Antibody variants against a Flavobacteriales DUF5640 protein

A lone phenylalanine, set on a strand among acidic residues and near a polar helix, marks this site on a DUF5640 domain-containing protein from Flavobacteriales. The binder is an antibody Fv. All structures and outcomes here are computed, and none has been tested in the laboratory.

Target sequence: MRKTENQQIEHFIKSAEIDERFVGIWSGTDHGKFFKGETNSWLVHRKADGTMTVNFKTIHSDDRVTFSEDEGIWCAVGEDYYEFRESDEKADHYTYLFLSKDSIHFIINEELKEEEPYNFIDNRVFLD

Starting design: VH: QITLKESGPTLVKPTQTLTLTCTVSGFSLTTHSVHWIRQPPGKALEWLGVIGGSDTKYYNAAFMSRLTITKDNSKNQVVLTMNNMDPVDTATYYCARLPSPLLRRDYWGQGTLVTVSS VL: DIQMTQSPSSLSASVGDRVTITCKASQDSNINLAWYQQKPGKAPKLLIYDADNRATGVPDRFSGSGYGTDFTFTISSLQPEDIATYFCQQRDFGLRTFGQGTKLEIK

The predicted pose of the binder on its target:
């Protein structure tokens, strides 16, 4: 059965005020910790209109390197961060903590059944 | 230019498995979702399912027990497999990109008529 | 599962008439509803996305409105080329649900 909370998350993202602290270009990596046989790194551009673009680099278990692009919408409200990425066809909900104004730690907000929840750090990228 | 094109058999016997291939061009399957929709002659559109760029899959509950959607990103192909076909499954089958929070238009294949008959 | 109920199932109208088609969702769908036109022998074509936005190239006579569970599609002045079947479609992230369609004929 489809749940109405997912329908409300998209609306919530589209209607939220933009938290300017998140706007800009950020880079990160999962350090190969969360997806079997993959190490992912990314460049994300969070835009002031609530949209975002992502460029991924994936190193596979056979050492093949692939690149991909993704798009999405995002918002942050209180201690919560939400995004919808076109490739996933679903919204993701994180809690976040600024480690500095240029570094953000995100932790997935899902029911935990095991060890470490999915988490990552985005570091601001400065363009010359 | 973005295109989608369905290919596969046009005639299937009852109880057999249908396999249809959607070949795409002009966009990446690693980013964008592809939907399958069918339409029995003279009847309404029926959404069958979707496969996303990250391999996330959703299926219409009415077809879930006999429907599988897979893809091969390097071949630009999305594959629909539907088991245990019945004459009521006679329809035109489409693959498509449909509107989303970021996509403000649609792209459809031309469709392929699949007849299920002895 | 969400159900989309479209009314009427068919209708006949004259050129120049205002035509109204409704779609009711069994669950709150916010603005996540689209309208498609399908001409005989062709794939559907998007006319309206997110309840009230015209897709690129769609004439001004086509419009949509509504939110939540009640949605309306309007052709302000019916033209001969508007003979088609019209479908609403609800989306919920990856999931999609079509209405049963409205067959429009012109007298």
């Amino acid at each position: 059965m489809r749940k109405t909370e997912n329908q409300q998350i998209e609306h919530f993202i589209k209607s939220a005020e933009i938290d300017e602290r998140f706007v800009g270009i950020w880079s990160g990596t999962d350090h190969g910790k969360f997806f079997k046989g993959e190490t992912n790194s990314w460049l994300v551009h969070r835009k002031a209109d609530g949209t975002m673009t992502v460029n991924f680099k994936t190193i596979h278990s056979d050492d093949r390197v692939t690149f991909s692009e993704d798009e999405g919408i995002w918002c942050a409200v209180g201690e919560d961060y939400y995004e919808f990425r076109e490739s996933d066809e679903k919204a993701d909900h994180y809690t976040y903590l600024f480690l500095s104004k240029d570094s953000i730690h995100f932790i997935i907000n899902e029911e935990l059944k095991e060890e470490e929840p999915y988490n990552f750090i985005d570091n601001r990228v400065f363009l010359d | 230019q973005i295109t989608l094109k369905e290919s596969g058999p046009t005639l299937v016997k009852p109880t057999q498995t249908l396999t249809l291939t959607c070949t795409v061009s002009g966009f990446s399957l690693t980013t964008h979702s592809v939907h399958w929709i069918r339409q029995p002659p003279g009847k309404a559109l029926e959404w069958l399912g979707v496969i996303g760029g990250s391999d996330t899959k959703y299926y219409n509950a009415a077809f879930m027990s006999r429907l599988t959607i897979t893809k091969d990103n390097s071949k630009n192909q999305v594959v629909l497999t539907m088991n245990n076909m019945d004459p009521v499954d006679t329809a035109t089958y489409y693959c498509a990109r449909l509107p989303s929070p970021l996509l403000r238009r649609d792209y459809w294949g031309q469709g392929t008529l699949v007849t299920v008959s002895s | 599962d969400i159900q989309m109920t479209q009314s009427p199932s068919s209708l006949s109208a004259s050129v120049g008439d205002r035509v109204t088609i409704t779609c009711k969702a069994s669950q709150d769908s916010n603005i996540n509803l689209a309208w498609y036109q399908q001409k005989p022998g062709k794939a559907p074509k998007l006319l309206i996305y997110d309840a009230d936005n015209r897709a690129t190239g769609v004439p001004d006579r086509f419009s949509g409105s509504g939110y939540g569970t009640d949605f309306t599609f309007t052709i302000s002045s019916l033209q001969p080329e508007d003979i088609a079947t019209y479908f609403c479609q609800q989306r919920d992230f990856g999931l999609r649900t079509f209405g049963q369609g409205t067959k429009l004929e012109i007298k």

Numbering runs sequentially along each chain. Binder residues are labelled heavy or light, and all others belong to the target. Each variant is made from the running best, initially the starting design, and compared with it.

1. What does heavy p.Tyr58Arg do in CDR-H2? Result: The variant is a poorer predicted binder and is set aside. The tyrosine only grazes target Glu89. Arginine might seem a natural partner for that acid, but the variant cannot be placed reliably on the target, so contacts do not explain the loss.

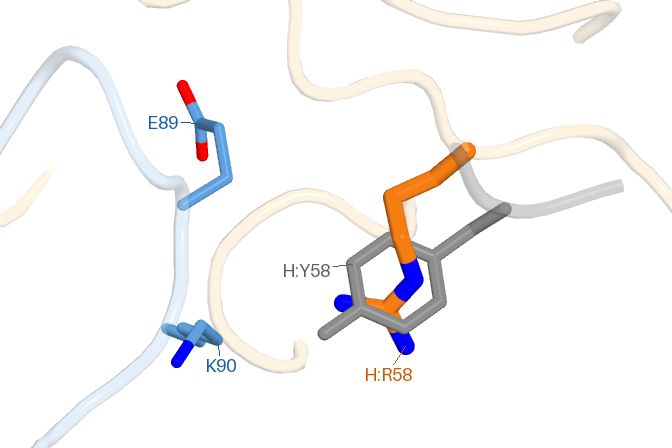
Heavy p.Tyr58Arg near target Glu89 and Lys90, with the old side chain gray, the new one orange and target residues blue. Here and below, any dashes link polar atoms that lie close in one sampled model; the discussion ignores those that don't recur across predictions.

2. How does light p.Ile31Phe fare in CDR-L1? Result: It gives a better predicted binder, which becomes the running best. Isoleucine has no lasting contact with the target, whereas phenylalanine rests against Glu10 and Lys14 on the helix. The larger ring probably reaches the nonpolar stems of these charged side chains, outweighing the packing that heavy Thr31 loses with target Glu69 and Asp70.

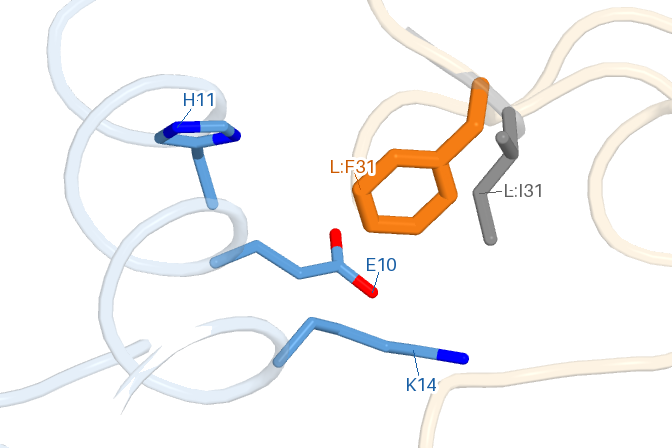
Light p.Ile31Phe with target Glu10, His11 and Lys14.

3. What follows from heavy p.Thr31Tyr in CDR-H1? Result: This is a far poorer predicted binder, so threonine stays. Threonine hydrogen-bonds to the backbone of target Glu69, lies against Glu86 and shares a main-chain hydrogen bond with Ser87. With tyrosine, no dependable pose emerges. A bulky ring may not fit where the two backbones approach so closely.

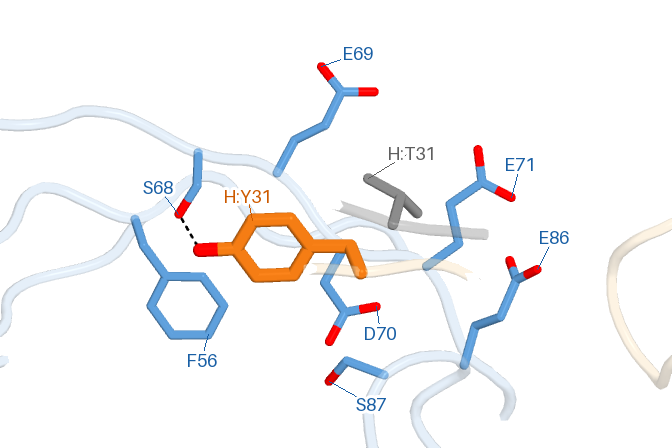
Heavy p.Thr31Tyr among target residues including Glu69, Asp70, Glu86 and Ser87.

4. How does heavy p.Pro101Val in CDR-H3 compare? Result: Predicted binding is about the same, and proline is retained. Proline sits against target Phe84, and valine touches Glu10 and Ile73 as well. However, light Phe31 loses its contact with target Glu10, so the substitution may simply redistribute the packing.

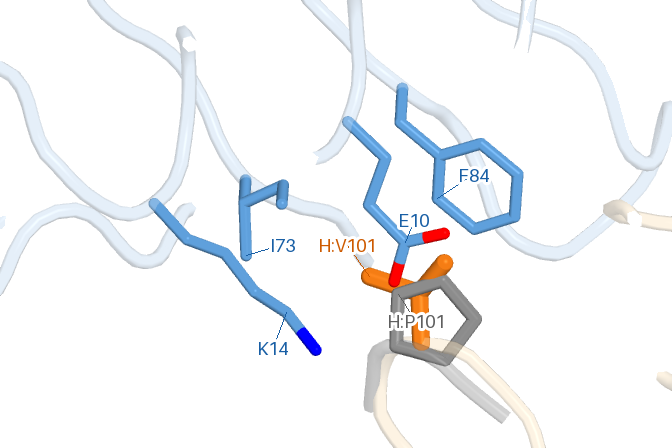
Heavy p.Pro101Val with target Glu10, Lys14, Ile73 and Phe84.

5. What is the effect of heavy p.His32Glu in CDR-H1? Result: The variant is a far poorer predicted binder and is dropped. Histidine lightly touches target Glu71 and Glu86, while the glutamate variant has no trustworthy placement. Repulsion from those two neighbouring acids is a plausible cause.

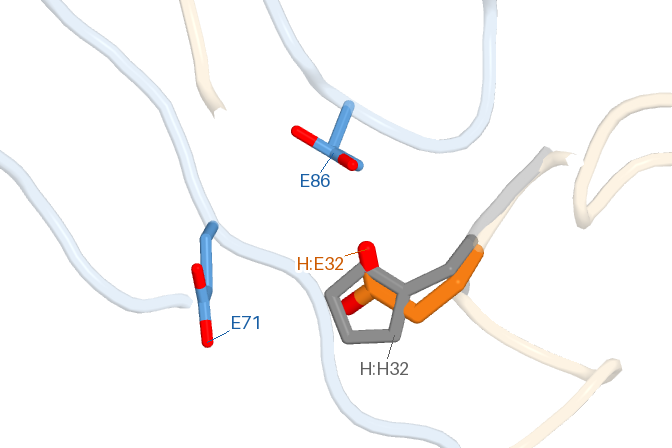
Heavy p.His32Glu, laid onto the earlier design's pose, with target Glu71 and Glu86.

6. Where does heavy p.Leu102Asp in CDR-H3 rank? Result: It is a comparable predicted binder, and leucine stays. Leucine nestles against target Glu71, Gly72, Ile73, Phe84 and Glu86. The aspartate variant docks differently, with the new side chain against target Leu97. The contacts do not explain the tie, and the altered pose gives no evidence that the original patch accepts an acid.

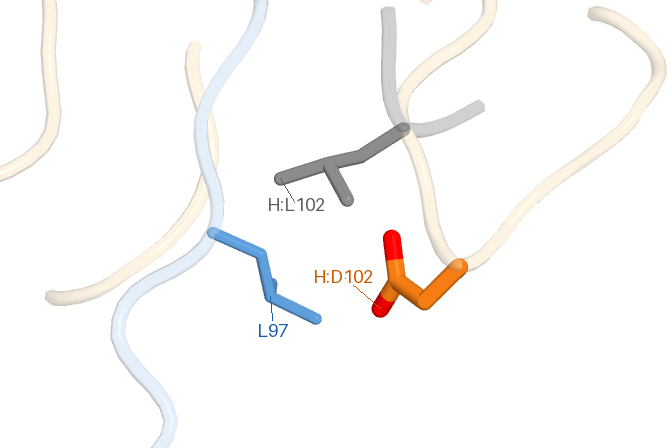
Heavy p.Leu102Asp with target Leu97, the old binder laid onto the new pose.

7. What happens with light p.Phe93Gly in CDR-L3? Result: The variant is a far better predicted binder and becomes the running best. Phenylalanine presses against target Asn6, Glu10, Phe84 and Ala91, whereas glycine only brushes Asn6, Phe84 and Glu89. Elsewhere, heavy Tyr58 gains a hydrogen bond to the backbone of target Asp88, light Asp92 gains one to target Asn6, and heavy Pro101 meets target Glu10. Heavy Thr31 and heavy Ser54 lose hydrogen bonds to target Ser87 and Asp88, respectively. Removing the ring may relieve crowding, or glycine's flexibility may let the loops settle better.

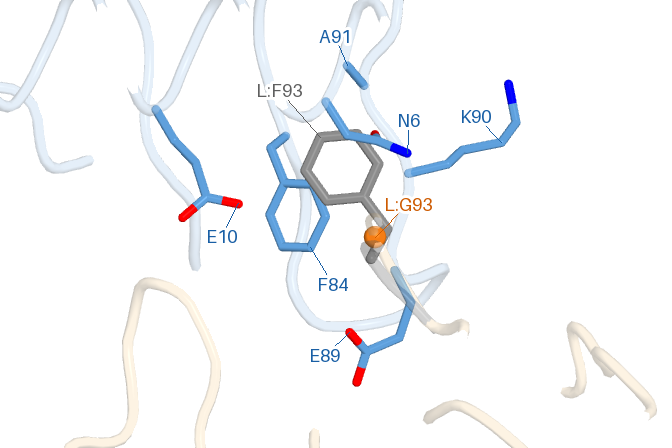
Light p.Phe93Gly with target Asn6, Glu10, Phe84, Glu89, Lys90 and Ala91.

8. What about light p.Gly94Met, one position along CDR-L3? Result: It yields a poorer predicted binder and is not kept. Glycine makes scant contact with target Glu89, while methionine lies against both Asp88 and Glu89. Several heavy-chain contacts appear, but heavy Thr56 and heavy Tyr58 lose theirs with target Asp88, as does heavy Pro101 with target Ile73. The added bulk seems to displace more useful interactions than it creates.

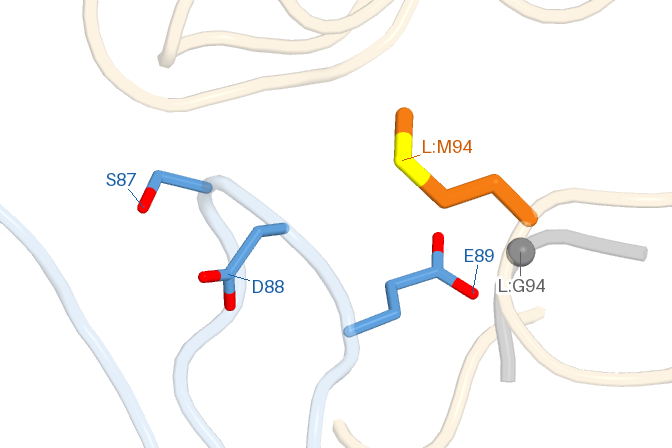
Light p.Gly94Met with target Ser87, Asp88 and Glu89.

9. How does light p.Gly93Asp fare in the same loop? Result: This is a far poorer predicted binder, so glycine remains. In place of glycine's glancing contacts, aspartate hydrogen-bonds to target Asn6, and light Arg96 gains a salt bridge to target Glu89. Yet light Asp92 loses its own bond to target Asn6, and light Asp28 and light Asn30 lose their links to target Lys3. Since both phenylalanine and aspartate trail glycine, the position probably needs space or flexibility.

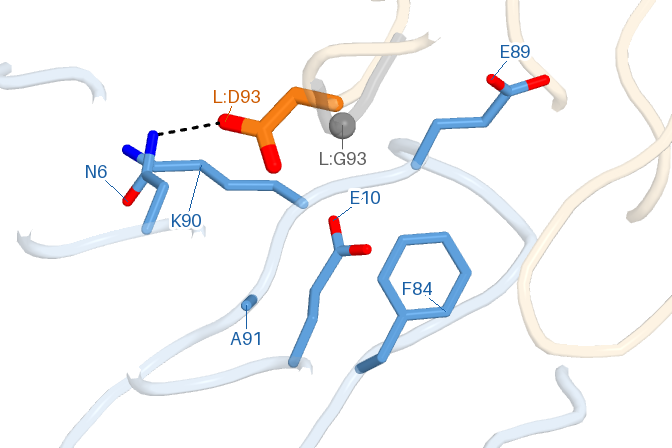
Light p.Gly93Asp among target residues including Asn6, Glu10, Phe84 and Glu89.

10. What does heavy p.Thr56Asp do in CDR-H2? Result: The variant is a poorer predicted binder, leaving the running best unchanged. Both side chains rest against target Asp88, but aspartate brings a negative charge close to it, which is probably unfavorable. Heavy Ser100 gains a hydrogen bond to target Glu86, while heavy Pro101 loses its packing with target Glu10 and light Asp92 its bond to target Asn6.

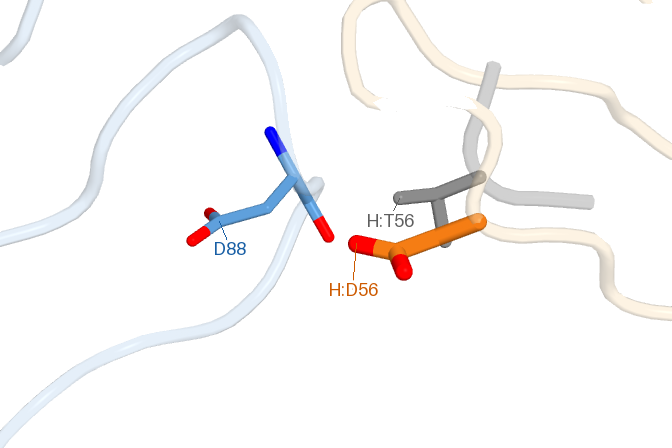
Heavy p.Thr56Asp beside target Asp88.

11. How does heavy p.Ser33Tyr in CDR-H1 compare? Result: It makes a far poorer predicted binder and is discarded. Serine hydrogen-bonds to target Glu89, whereas the tyrosine variant's position on the target is uncertain. Tyrosine also has a hydroxyl, but its ring likely holds that group too far out and crowds the target loop.

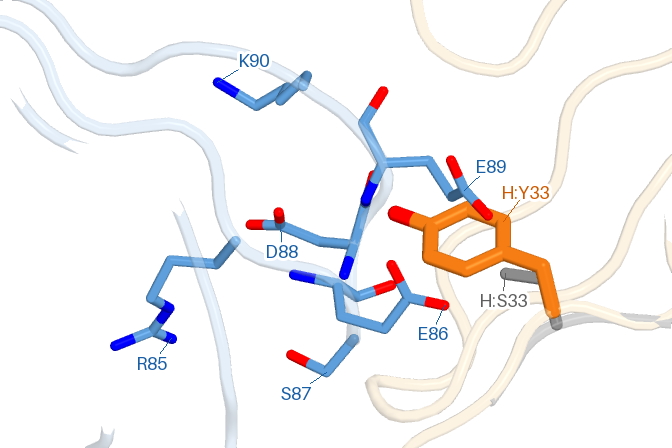
Heavy p.Ser33Tyr, laid onto the earlier design's pose, with target Arg85 through Lys90.

12. What follows from heavy p.Ser100Thr in CDR-H3? Result: A better predicted binder emerges and takes over as the running best. Serine hardly reaches target Glu86, while threonine both hydrogen-bonds to it and lies against it. The extra methyl group may add packing and help orient the hydroxyl. Light Asn32 and the backbone of light Arg91 also gain hydrogen bonds to target Gln7, although light Asp28 loses one there and some packing against target Glu10 disappears.

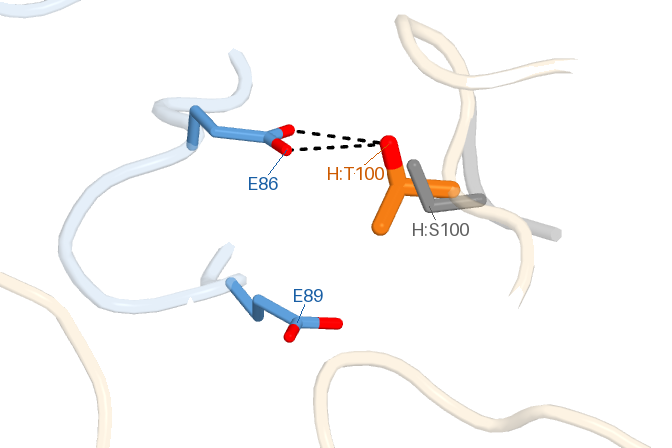
Heavy p.Ser100Thr with target Glu86 and Glu89.

13. Where does light p.Asp28Trp in CDR-L1 rank? Result: It is about level as a predicted binder and is not carried forward. Aspartate touches target Met1 and forms a salt bridge with Lys3. Tryptophan instead spreads over Lys3, Gln7 and His11 and makes a main-chain hydrogen bond with Arg2. The heavy chain gains contacts with target Glu89 but loses hydrogen bonds to Glu69 and Ser87, so gains and losses may cancel.

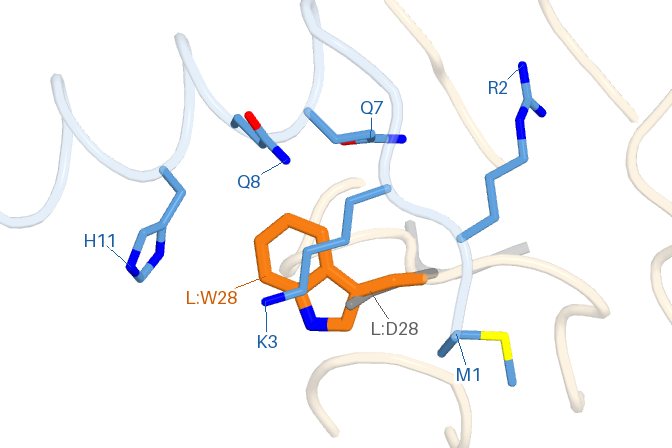
Light p.Asp28Trp with target Met1, Arg2, Lys3, Gln7, Gln8 and His11.

14. What is the effect of heavy p.His35Asn in CDR-H1? Result: Predicted binding is essentially unchanged, and histidine stays. Histidine just skims target Glu89, and asparagine makes no persistent contact, while light Asp92 gains packing against target Gln7. Neither side chain appears to contribute much directly.

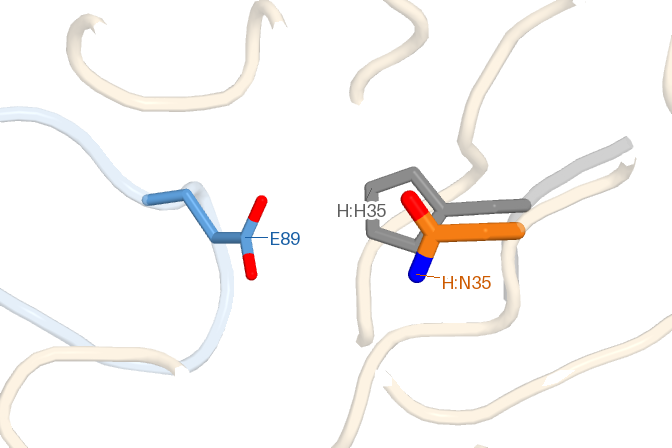
Heavy p.His35Asn near target Glu89.

The best design overall is variant 12, which combines light p.Ile31Phe/p.Phe93Gly with heavy p.Ser100Thr. It is a far better predicted binder than the starting design, and its interface is modelled with confidence.

Final design: VH: QITLKESGPTLVKPTQTLTLTCTVSGFSLTTHSVHWIRQPPGKALEWLGVIGGSDTKYYNAAFMSRLTITKDNSKNQVVLTMNNMDPVDTATYYCARLPTPLLRRDYWGQGTLVTVSS VL: DIQMTQSPSSLSASVGDRVTITCKASQDSNFNLAWYQQKPGKAPKLLIYDADNRATGVPDRFSGSGYGTDFTFTISSLQPEDIATYFCQQRDGGLRTFGQGTKLEIK

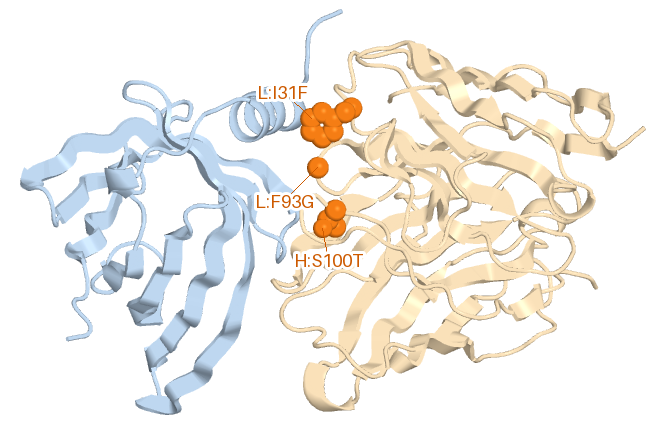
The whole final complex, with the target pale blue, the binder pale orange and side chains that differ from the start as orange spheres.

Along the target's acidic stretch from Glu86 to Glu89, the predictions favor mostly compact, neutral polar side chains. Heavy His32 and heavy Thr100 hydrogen-bond to target Glu86, and heavy Ser33 to target Glu89, which also pairs with light Arg96. Heavy Gly53 and heavy Ser54 hold the backbone of target Ser87, while heavy Thr56 and heavy Tyr58 meet target Asp88. Nearby, heavy Thr31 bonds to the backbone of target Glu69.

Nonpolar heavy Pro101 and heavy Leu102 cover the patch around target Ile73 and Phe84, although neither is shown to be essential. On the helix, the predictions favor an aromatic ring at light position 31, against target Lys14. Light Asn30, light Asn32 and light Arg91 supply polar contacts across target Lys3, Gln7 and Glu10. Glycine is the preferred residue among those tried at light positions 93 and 94, while light position 28 and heavy position 35 allow some variation.

The predictions argue against acids at heavy positions 32 and 56, tyrosine at heavy positions 31 and 33, and arginine at heavy position 58. They also caution against side chains at light positions 93 and 94 that make contacts of their own at the expense of others across the interface.